# Fitting a nanobody to the strands and loops of Alg14

How can one protein surface satisfy oily side chains, charged groups and exposed backbone at once? That is the problem posed by this site on Alg14, an oligosaccharide biosynthesis protein from Salinicola. All structures and binding effects here are computed, and none has been tested experimentally.

Target sequence: MRALLVASFGGHLVQLERIAAHLSLGSTVWVTTRPASMDQPHHVITDFNKTTLWRAGRCAVDIQRILRHERCDAAISTGAAPGLLCLALARLGGSYTIWIDSVANVRRLSLSGRLATWLCHETLTQWPEVAASHRRVSYLGSVL

Starting nanobody: EVQLVESGGGLVQAGGSLRLSCVASGISFLTGALAWYRQPPGNERDWVATIVPRVTFYADSVKGRFTVSRDNAKNTLYLQMNSLEPEDTATYYCWDNKNKIWGQGTLVTVSS

The predicted pose of the binder on its target:
């Protein structure tokens, strides 16, 4: 199995790196919003957020190029908006998509996490309270 | 009507192996996240592993020793436990996140 791991630079990437250490995956491809030093194949995509939504088109073009080249069976993201966009496009291309919501969202899902419950196959949280309050959200356990 | 029933627990010596089963009735395991938890005597219920389609997550304390699998035709979730240690002693529960249902538990005792 080949998996695409996508995260915005910073805390989202740190969380995804830690989670990936607990996964049994065959091969991995990393996608980040800034250059990072990695032993595995790695791509950089255009960053954007709520105030820079006009960049989302370029981000989508970057993502589609990567998805055609890498042909992953699964895609996993801890955020943020570029990660969610990547998962949405990956799902349309036939990948199994998993959103892991940030540990910072202790009481309720982020906006991206709420959207992920509709856009992704699985939405996971590390907080039992969040999982209990959303039928579409599963408790991952204490990975971090 | 809707139940999860764990089985396969028992007494085993350290270094031994056990295979737990969780059989669902009244529901299907085809979709969603399934998990194993354990409750050591006198302690809180701890997460062991979560399986979603194509991906499995393990707690650090069990990674490399425990393996989760499922058989959708038998509507059964499995936990293969190898290299058991006394600290693995607990009541083991399965969890179906989609339906928010716990099983009744099966006791595993690992003697030194």
């Amino acid at each position: 199995m080949r998996a695409l791991l996508v995260a915005s630079f910073g805390g989202h990437l740190v969380q995804l790196e830690r989670i990936a250490a607990h996964l049994s995956l065959g091969s991995t491809v990393w996608v980040t919003t800034r250059p990072a030093s990695m032993d595995q194949p790695h791509h950089v995509i255009t960053d954007f957020n709520k105030t820079t939504l006009w960049r989302a088109g370029r981000c989508a073009v970057d993502i589609q190029r990567i998805l055609r080249h890498e042909r992953c069976d699964a895609a996993i993201s801890t955020g943020a908006a570029p990660g969610l966009l990547c998962l949405a496009l990956a799902r349309l291309g036939g990948s199994y998509t998993i959103w892991i919501d940030s540990v910072a969202n202790v009481r309720r899902l982020s906006l991206s996490g709420r959207l992920a419950t509709w856009l992704c196959h699985e939405t996971l949280t590390q907080w039992p309270e969040v999982a209990a309050s959303h039928r579409r959200v599963s408790y991952l356990g204490s990975v971090l | 009507e809707v139940q999860l029933v764990e089985s396969g627990g028992g007494l085993v010596q350290a270094g031994g192996s056990l295979r737990l089963s969780c059989v669902a009735s009244g529901i299907s395991f085809l979709t969603g996240a399934l998990a194993w938890y354990r409750q050591p005597p006198g302690n809180e219920r701890d997460w062991v592993a979560t399986i979603v389609p194509r991906v499995t997550f393990y707690a650090d304390s069990v990674k490399g020793r425990f393996t989760v699998s499922r058989d959708n035709a038998k509507n059964t979730l499995y936990l293969q436990m190898n290299s058991l240690e006394p600290e693995d002693t607990a009541t083991y529960y399965c969890w179906d996140n989609k339906n928010k249902i716990w099983g009744q538990g099966t006791l595993v005792t690992v003697s030194s």

Numbering runs sequentially along each chain, not by an antibody scheme. Edited residues belong to the binder, and the residues they touch belong to the target. Each variant is compared with the parent sequence, the best design so far.

## The three binding loops

How does a variant with serine in place of Gly32, arginine in place of Pro53 and glycine in place of Lys100 compare with the parent sequence? Gly32 (CDR1) grazes Glu122, Pro53 (CDR2) rests on Tyr96, and Lys100 (CDR3) hydrogen-bonds to the Ala131 and Val137 backbone.

It is predicted to bind about equally well. Arg53 still meets Tyr96, while Ser32 and Gly100 make no steady contact. New backbone hydrogen bonds elsewhere may offset those lost.

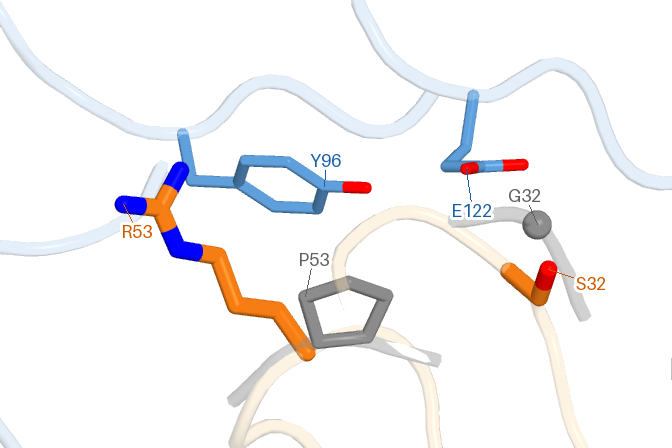
Arginine in place of Pro53 and serine in place of Gly32, with old side chains gray, new ones orange and the target's Tyr96 and Glu122 blue. The close-ups each come from a single predicted structure, whose polar contacts are dashed; the description keeps to bonds found in a majority of the models.

Does binding get worse or better with isoleucine in place of Pro53 and tyrosine in place of Phe57? Pro53 touches Tyr96, and Phe57, also in CDR2, sits in a hydrophobic patch of Ile19, Leu23, Ile100, Leu124 and Leu140.

Worse, most likely, and the model cannot place the binder reliably. Burying a hydroxyl among oily residues could be costly, though either edit may be responsible.

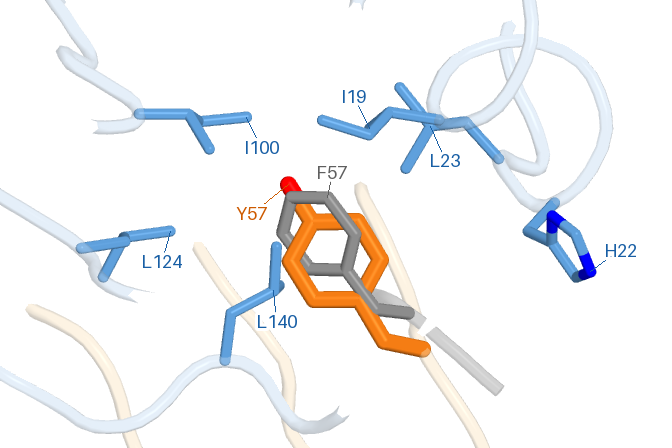
Tyrosine in place of Phe57, with the target's Ile19, Leu23, Ile100, Leu124 and Leu140.

What is the binding outcome of alanine in place of Gly32, aspartate in place of Asn97 and phenylalanine in place of Lys100? Gly32 skims Glu122. In CDR3, Asn97 hydrogen-bonds to Ser138 and the Val137 backbone, and Lys100 to the Ala131 and Val137 backbone.

A predicted reduction, with no dependable bound structure. Both CDR3 edits remove side-chain hydrogen-bond donors, which may leave target carbonyls without partners.

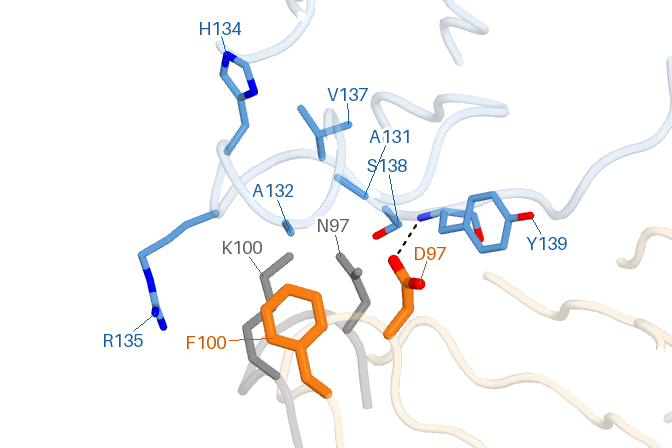
Aspartate in place of Asn97 and phenylalanine in place of Lys100, with the target's Ala131, Val137 and Ser138.

How would asparagine in place of Thr50, asparagine in place of Arg54 and tryptophan in place of Thr56 change engagement? Thr50 hydrogen-bonds to the Leu140 backbone, Arg54 to the Asp73 backbone while touching Tyr96, and Thr56 brushes His22, Leu23 and Ser24.

These CDR2 edits are expected to weaken it, and the binding position becomes uncertain. Disrupted hydrogen bonds or crowding by tryptophan are both plausible causes.

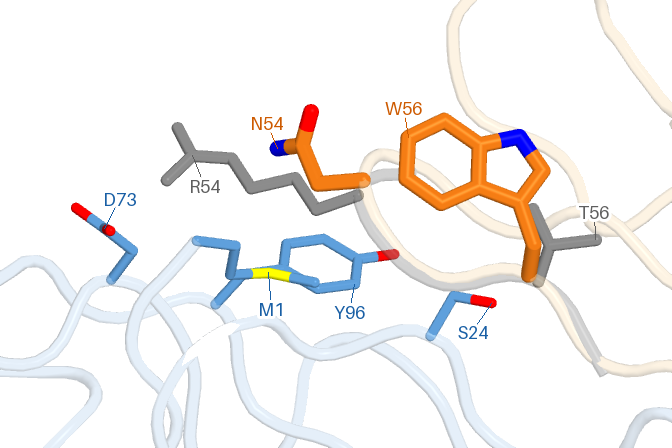
Asparagine in place of Arg54 and tryptophan in place of Thr56, with the target's Ser24, Asp73 and Tyr96.

How does a variant with serine in place of Gly32, glycine in place of Phe57 and aspartate in place of Asn97 bind? The old residues respectively graze Glu122, occupy the hydrophobic patch and hold Val137 and Ser138.

More weakly than the parent sequence, by prediction, and without a trustworthy pose. Glycine would leave the patch uncovered, although Asp97 may contribute too.

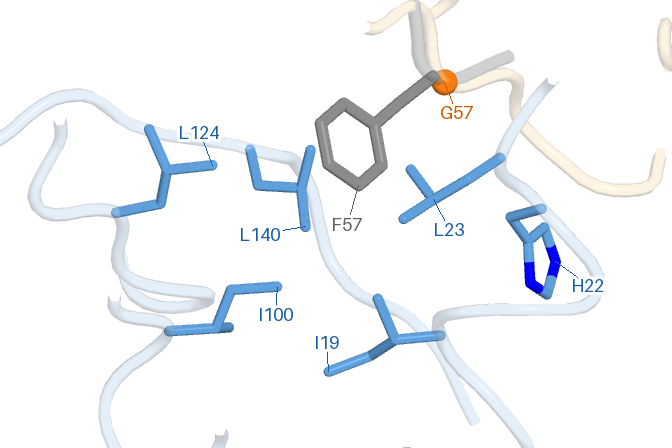
Glycine in place of Phe57, with the target's Ile19, Leu23, Leu124 and Leu140.

## CDR2, Tyr96 and the leucine patch

Does binding get worse or better with only histidine in place of Pro53, which lies against Tyr96?

Better, the model predicts, and this becomes the parent sequence. His53 keeps the Tyr96 contact. The binder's Val52 gains Leu124 and its Val55 gains Met1, while its Arg54 loses the Asp73 hydrogen bond. The loop may settle more comfortably, but the contacts offer no clear explanation.

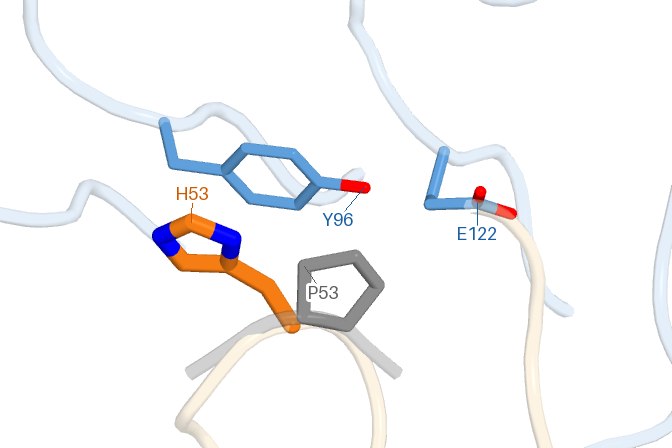
Histidine in place of Pro53, with the target's Tyr96 and Glu122.

What is the outcome of asparagine in place of Thr31, isoleucine in place of Val55 and tryptophan in place of Phe57? Thr31 (CDR1) has no steady contact. Val55 touches Met1, Leu25, Ile76 and Ile98, and Phe57 touches Ile19, Leu23, Ile100 and Leu140.

A large predicted improvement, so all three edits carry forward. Asn31 lies on Tyr96 and hydrogen-bonds to it through the binder's backbone. Ile55 meets Met1, Leu23 and Leu25. Trp57 covers Leu23, Leu124, Leu140 and Val143 and hydrogen-bonds to the Leu140 backbone, while the binder's Thr56 gains bonds to Ser24. An indole offers both oily surface and an NH donor, which may suit this patch, but no single edit can be credited here.

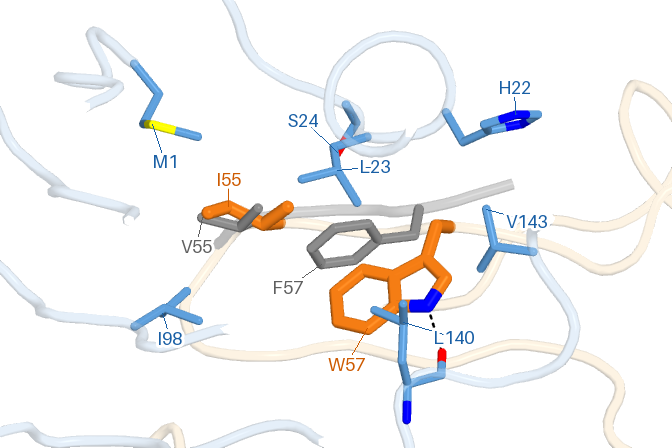
Tryptophan in place of Phe57 and isoleucine in place of Val55, with the target's Met1, Leu23, Leu140 and Val143.

How would phenylalanine in place of His53 and methionine in place of Trp57 change engagement? His53 touches Tyr96, and Trp57 covers the leucines and bonds to Leu140.

They weaken modelled engagement. Phe53 spreads over Met1, Asp73, Ala74 and Tyr96, but Met57 lacks both the Leu124 contact and the hydrogen bond. Those losses may outweigh the added packing.

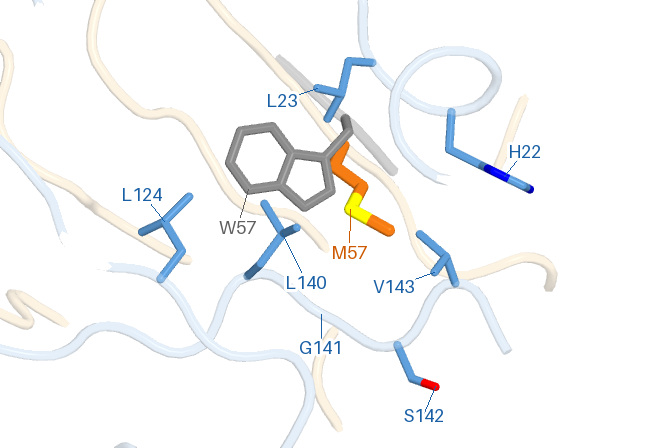
Methionine in place of Trp57, with the target's Leu23, Leu124, Leu140 and Val143.

## CDR1 and the surface around Glu122

How does a variant bind with phenylalanine in place of Ala33, a CDR1 residue that scarcely reaches Glu122 and Ser138?

About as the parent sequence does, in the prediction, so it is not adopted. Phe33 packs against Glu122, Leu124 and Ser138, while the binder's Val52 loses Ile98. One contact may simply be traded for another.

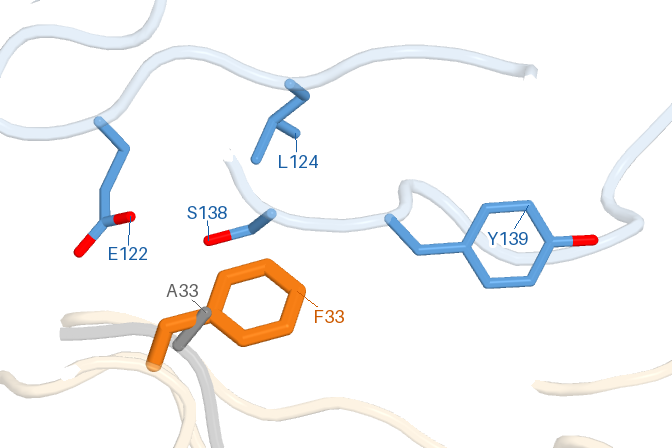
Phenylalanine in place of Ala33, with the target's Glu122, Leu124, Ser138 and Tyr139.

Does binding get worse or better when aspartate in place of Leu30 accompanies phenylalanine in place of Ala33? Leu30 has no steady partner, and Ala33 only skirts Glu122 and Ser138.

Better, most likely, and both edits join the parent sequence. Phe33 now touches Leu124, Ser138 and Tyr139, and its backbone hydrogen-bonds to Glu122. Asp30 makes no steady contact, yet it alone distinguishes this variant from the previous one. It may act indirectly, through loop shape or charge.

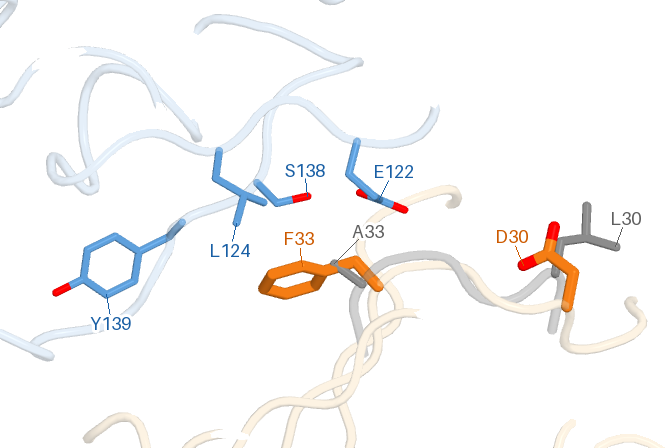
Phenylalanine in place of Ala33 and aspartate in place of Leu30, with the target's Glu122, Leu124, Ser138 and Tyr139.

## Where CDR1 and CDR2 meet the target

What is the outcome of leucine in place of Phe33 and phenylalanine in place of Trp57? Both old rings touch Leu124, with Phe33 also on Ser138 and Tyr139, and Trp57 on Leu23 and Leu140.

A large predicted reduction. Leu33 keeps only its backbone bond to Glu122. Phe57 touches Leu23, Leu140 and Val143 but makes no hydrogen bond. Neither reaches Leu124, suggesting that the smaller pair underfills this surface.

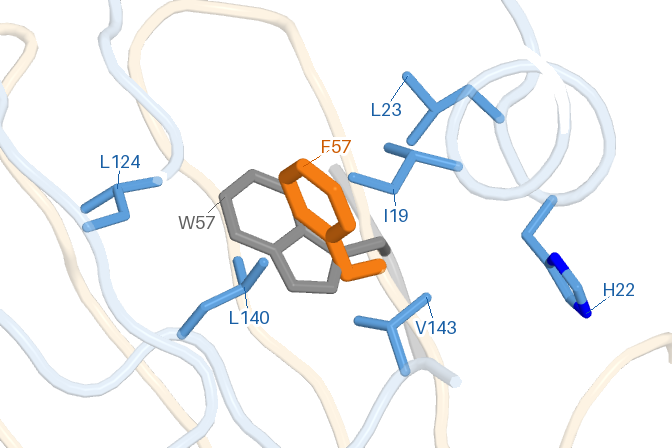
Phenylalanine in place of Trp57, with the target's Leu23, Leu124, Leu140 and Val143.

How would glycine in place of Arg54 and isoleucine in place of Thr56 change engagement? Arg54 now rests on Met1, and Thr56 hydrogen-bonds to Ser24 through both backbone and side chain.

They are predicted to weaken it. Gly54 hardly reaches the target, and Ile56 keeps only the backbone bonds. The binder's Asn31 also loses Tyr96, and its Phe33 loses the Glu122 bond. A missing hydroxyl and a floppier loop could each contribute.

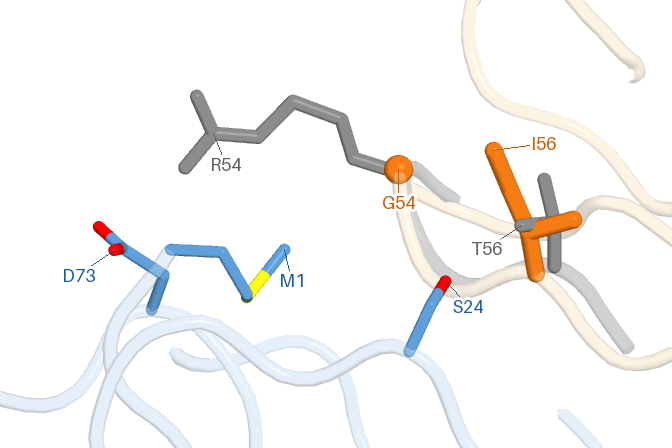
Isoleucine in place of Thr56 and glycine in place of Arg54, with the target's Met1, Ser24 and Asp73.

How does a variant bind with tyrosine in place of Phe33, glutamine in place of Ile55 and arginine in place of Trp57? Phe33 lies on Leu124, Ser138 and Tyr139, Ile55 on Met1 and Leu25, and Trp57 on the leucine patch.

Far more weakly, according to the model, which finds no convincing arrangement. Glutamine and arginine probably pay heavily for shedding water against oily surfaces.

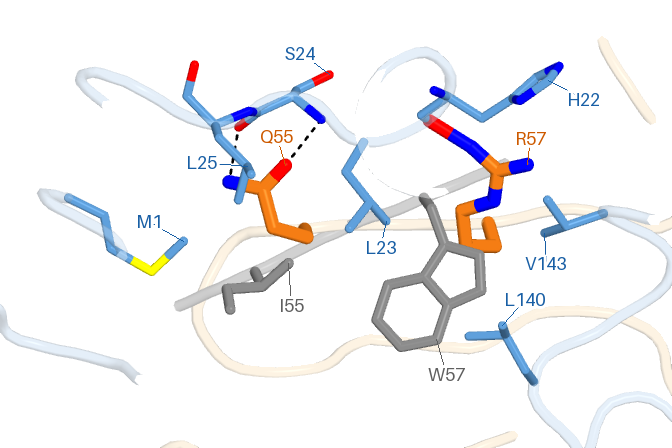
Glutamine in place of Ile55 and arginine in place of Trp57, with the target's Met1, Leu23, Leu25 and Leu140.

Does binding get worse or better with threonine in place of Gly32 and tyrosine in place of Phe33? Gly32 brushes Tyr96 and Glu122, while Phe33 bonds to Glu122 and covers Leu124, Ser138 and Tyr139.

Most likely neither, so the parent sequence stays. Thr32 remains peripheral, and Tyr33 keeps the old contacts while adding a hydrogen bond to the Tyr139 backbone. That bond may merely replace one with water. Tyrosine's tolerance here points to the CDR2 edits as the previous variant's problem.

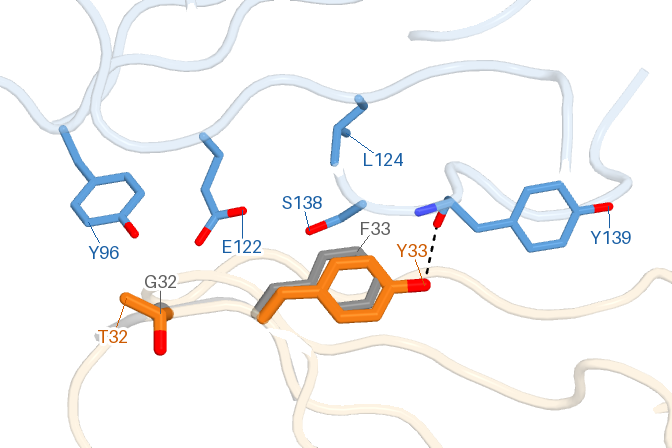
Tyrosine in place of Phe33 and threonine in place of Gly32, with the target's Tyr96, Glu122, Leu124 and Tyr139.

What is the outcome of lysine in place of Ile55, which nestles against Met1 and Leu25?

A large predicted reduction, with no reliable pose. This lone edit suggests that the hydrophobic niche cannot accommodate a positive charge.

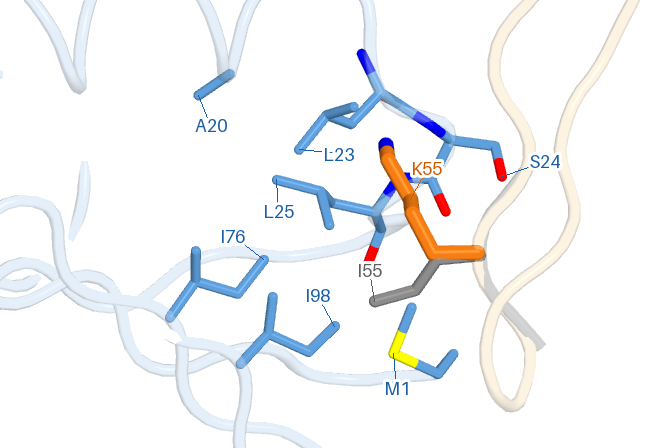
Lysine in place of Ile55, laid onto the parent sequence's pose, with the target's Met1, Leu23 and Leu25.

How would phenylalanine in place of Trp57 alone change engagement? Trp57 touches Leu23, Leu124 and Leu140 and hydrogen-bonds to the Leu140 backbone.

It greatly weakens predicted engagement. Phe57 meets Leu23, Leu140 and Val143 but lacks Leu124 and the hydrogen bond, and the binder's Thr56 loses a backbone bond to Ser24. This isolates tryptophan's importance, probably a matter of both its breadth and its NH.

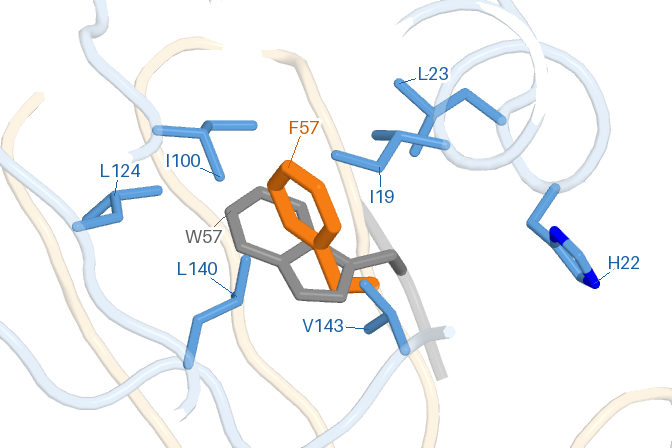
Phenylalanine in place of Trp57, with the target's Leu23, Leu124, Leu140 and Val143.

## What this surface asks of a binder

The best design carries Asp30, Asn31, Phe33, His53, Ile55 and Trp57. It is predicted to bind far better than the starting nanobody, with a confidently modelled interface.

Final sequence: EVQLVESGGGLVQAGGSLRLSCVASGISFDNGFLAWYRQPPGNERDWVATIVHRITWYADSVKGRFTVSRDNAKNTLYLQMNSLEPEDTATYYCWDNKNKIWGQGTLVTVSS

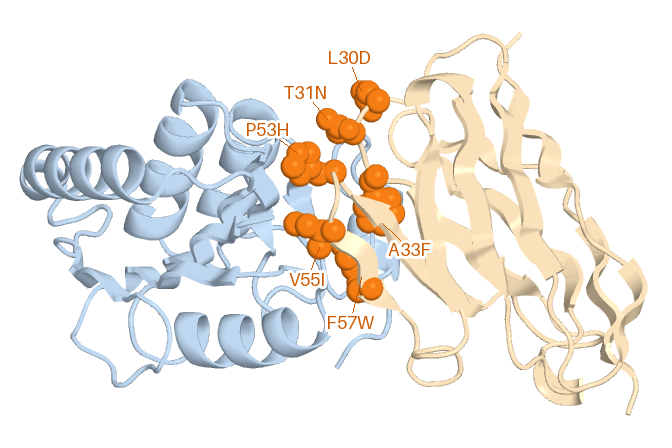
The final complex, with the target pale blue, the binder pale orange and side chains that differ from the start as orange spheres.

The predictions favor tryptophan at binder position 57, covering the target's leucines and bonding to its Leu140 backbone, and a hydrophobic side chain at 55 against Met1 and Leu25. They favor histidine at 53 beside Tyr96, and phenylalanine or tyrosine at 33 over Leu124, with Asp30 helping from outside the interface.

Less direct evidence supports keeping the binder's Asn31 against Tyr96, its Thr56 hydroxyl for Ser24, and a donor at 97 for the Val137 backbone. The framework's Trp47, never edited, covers the target's Gly141 to Val143. The changes to avoid are a smaller side chain at 57 and polar or positively charged replacements at 55 and 57, where the target is oily.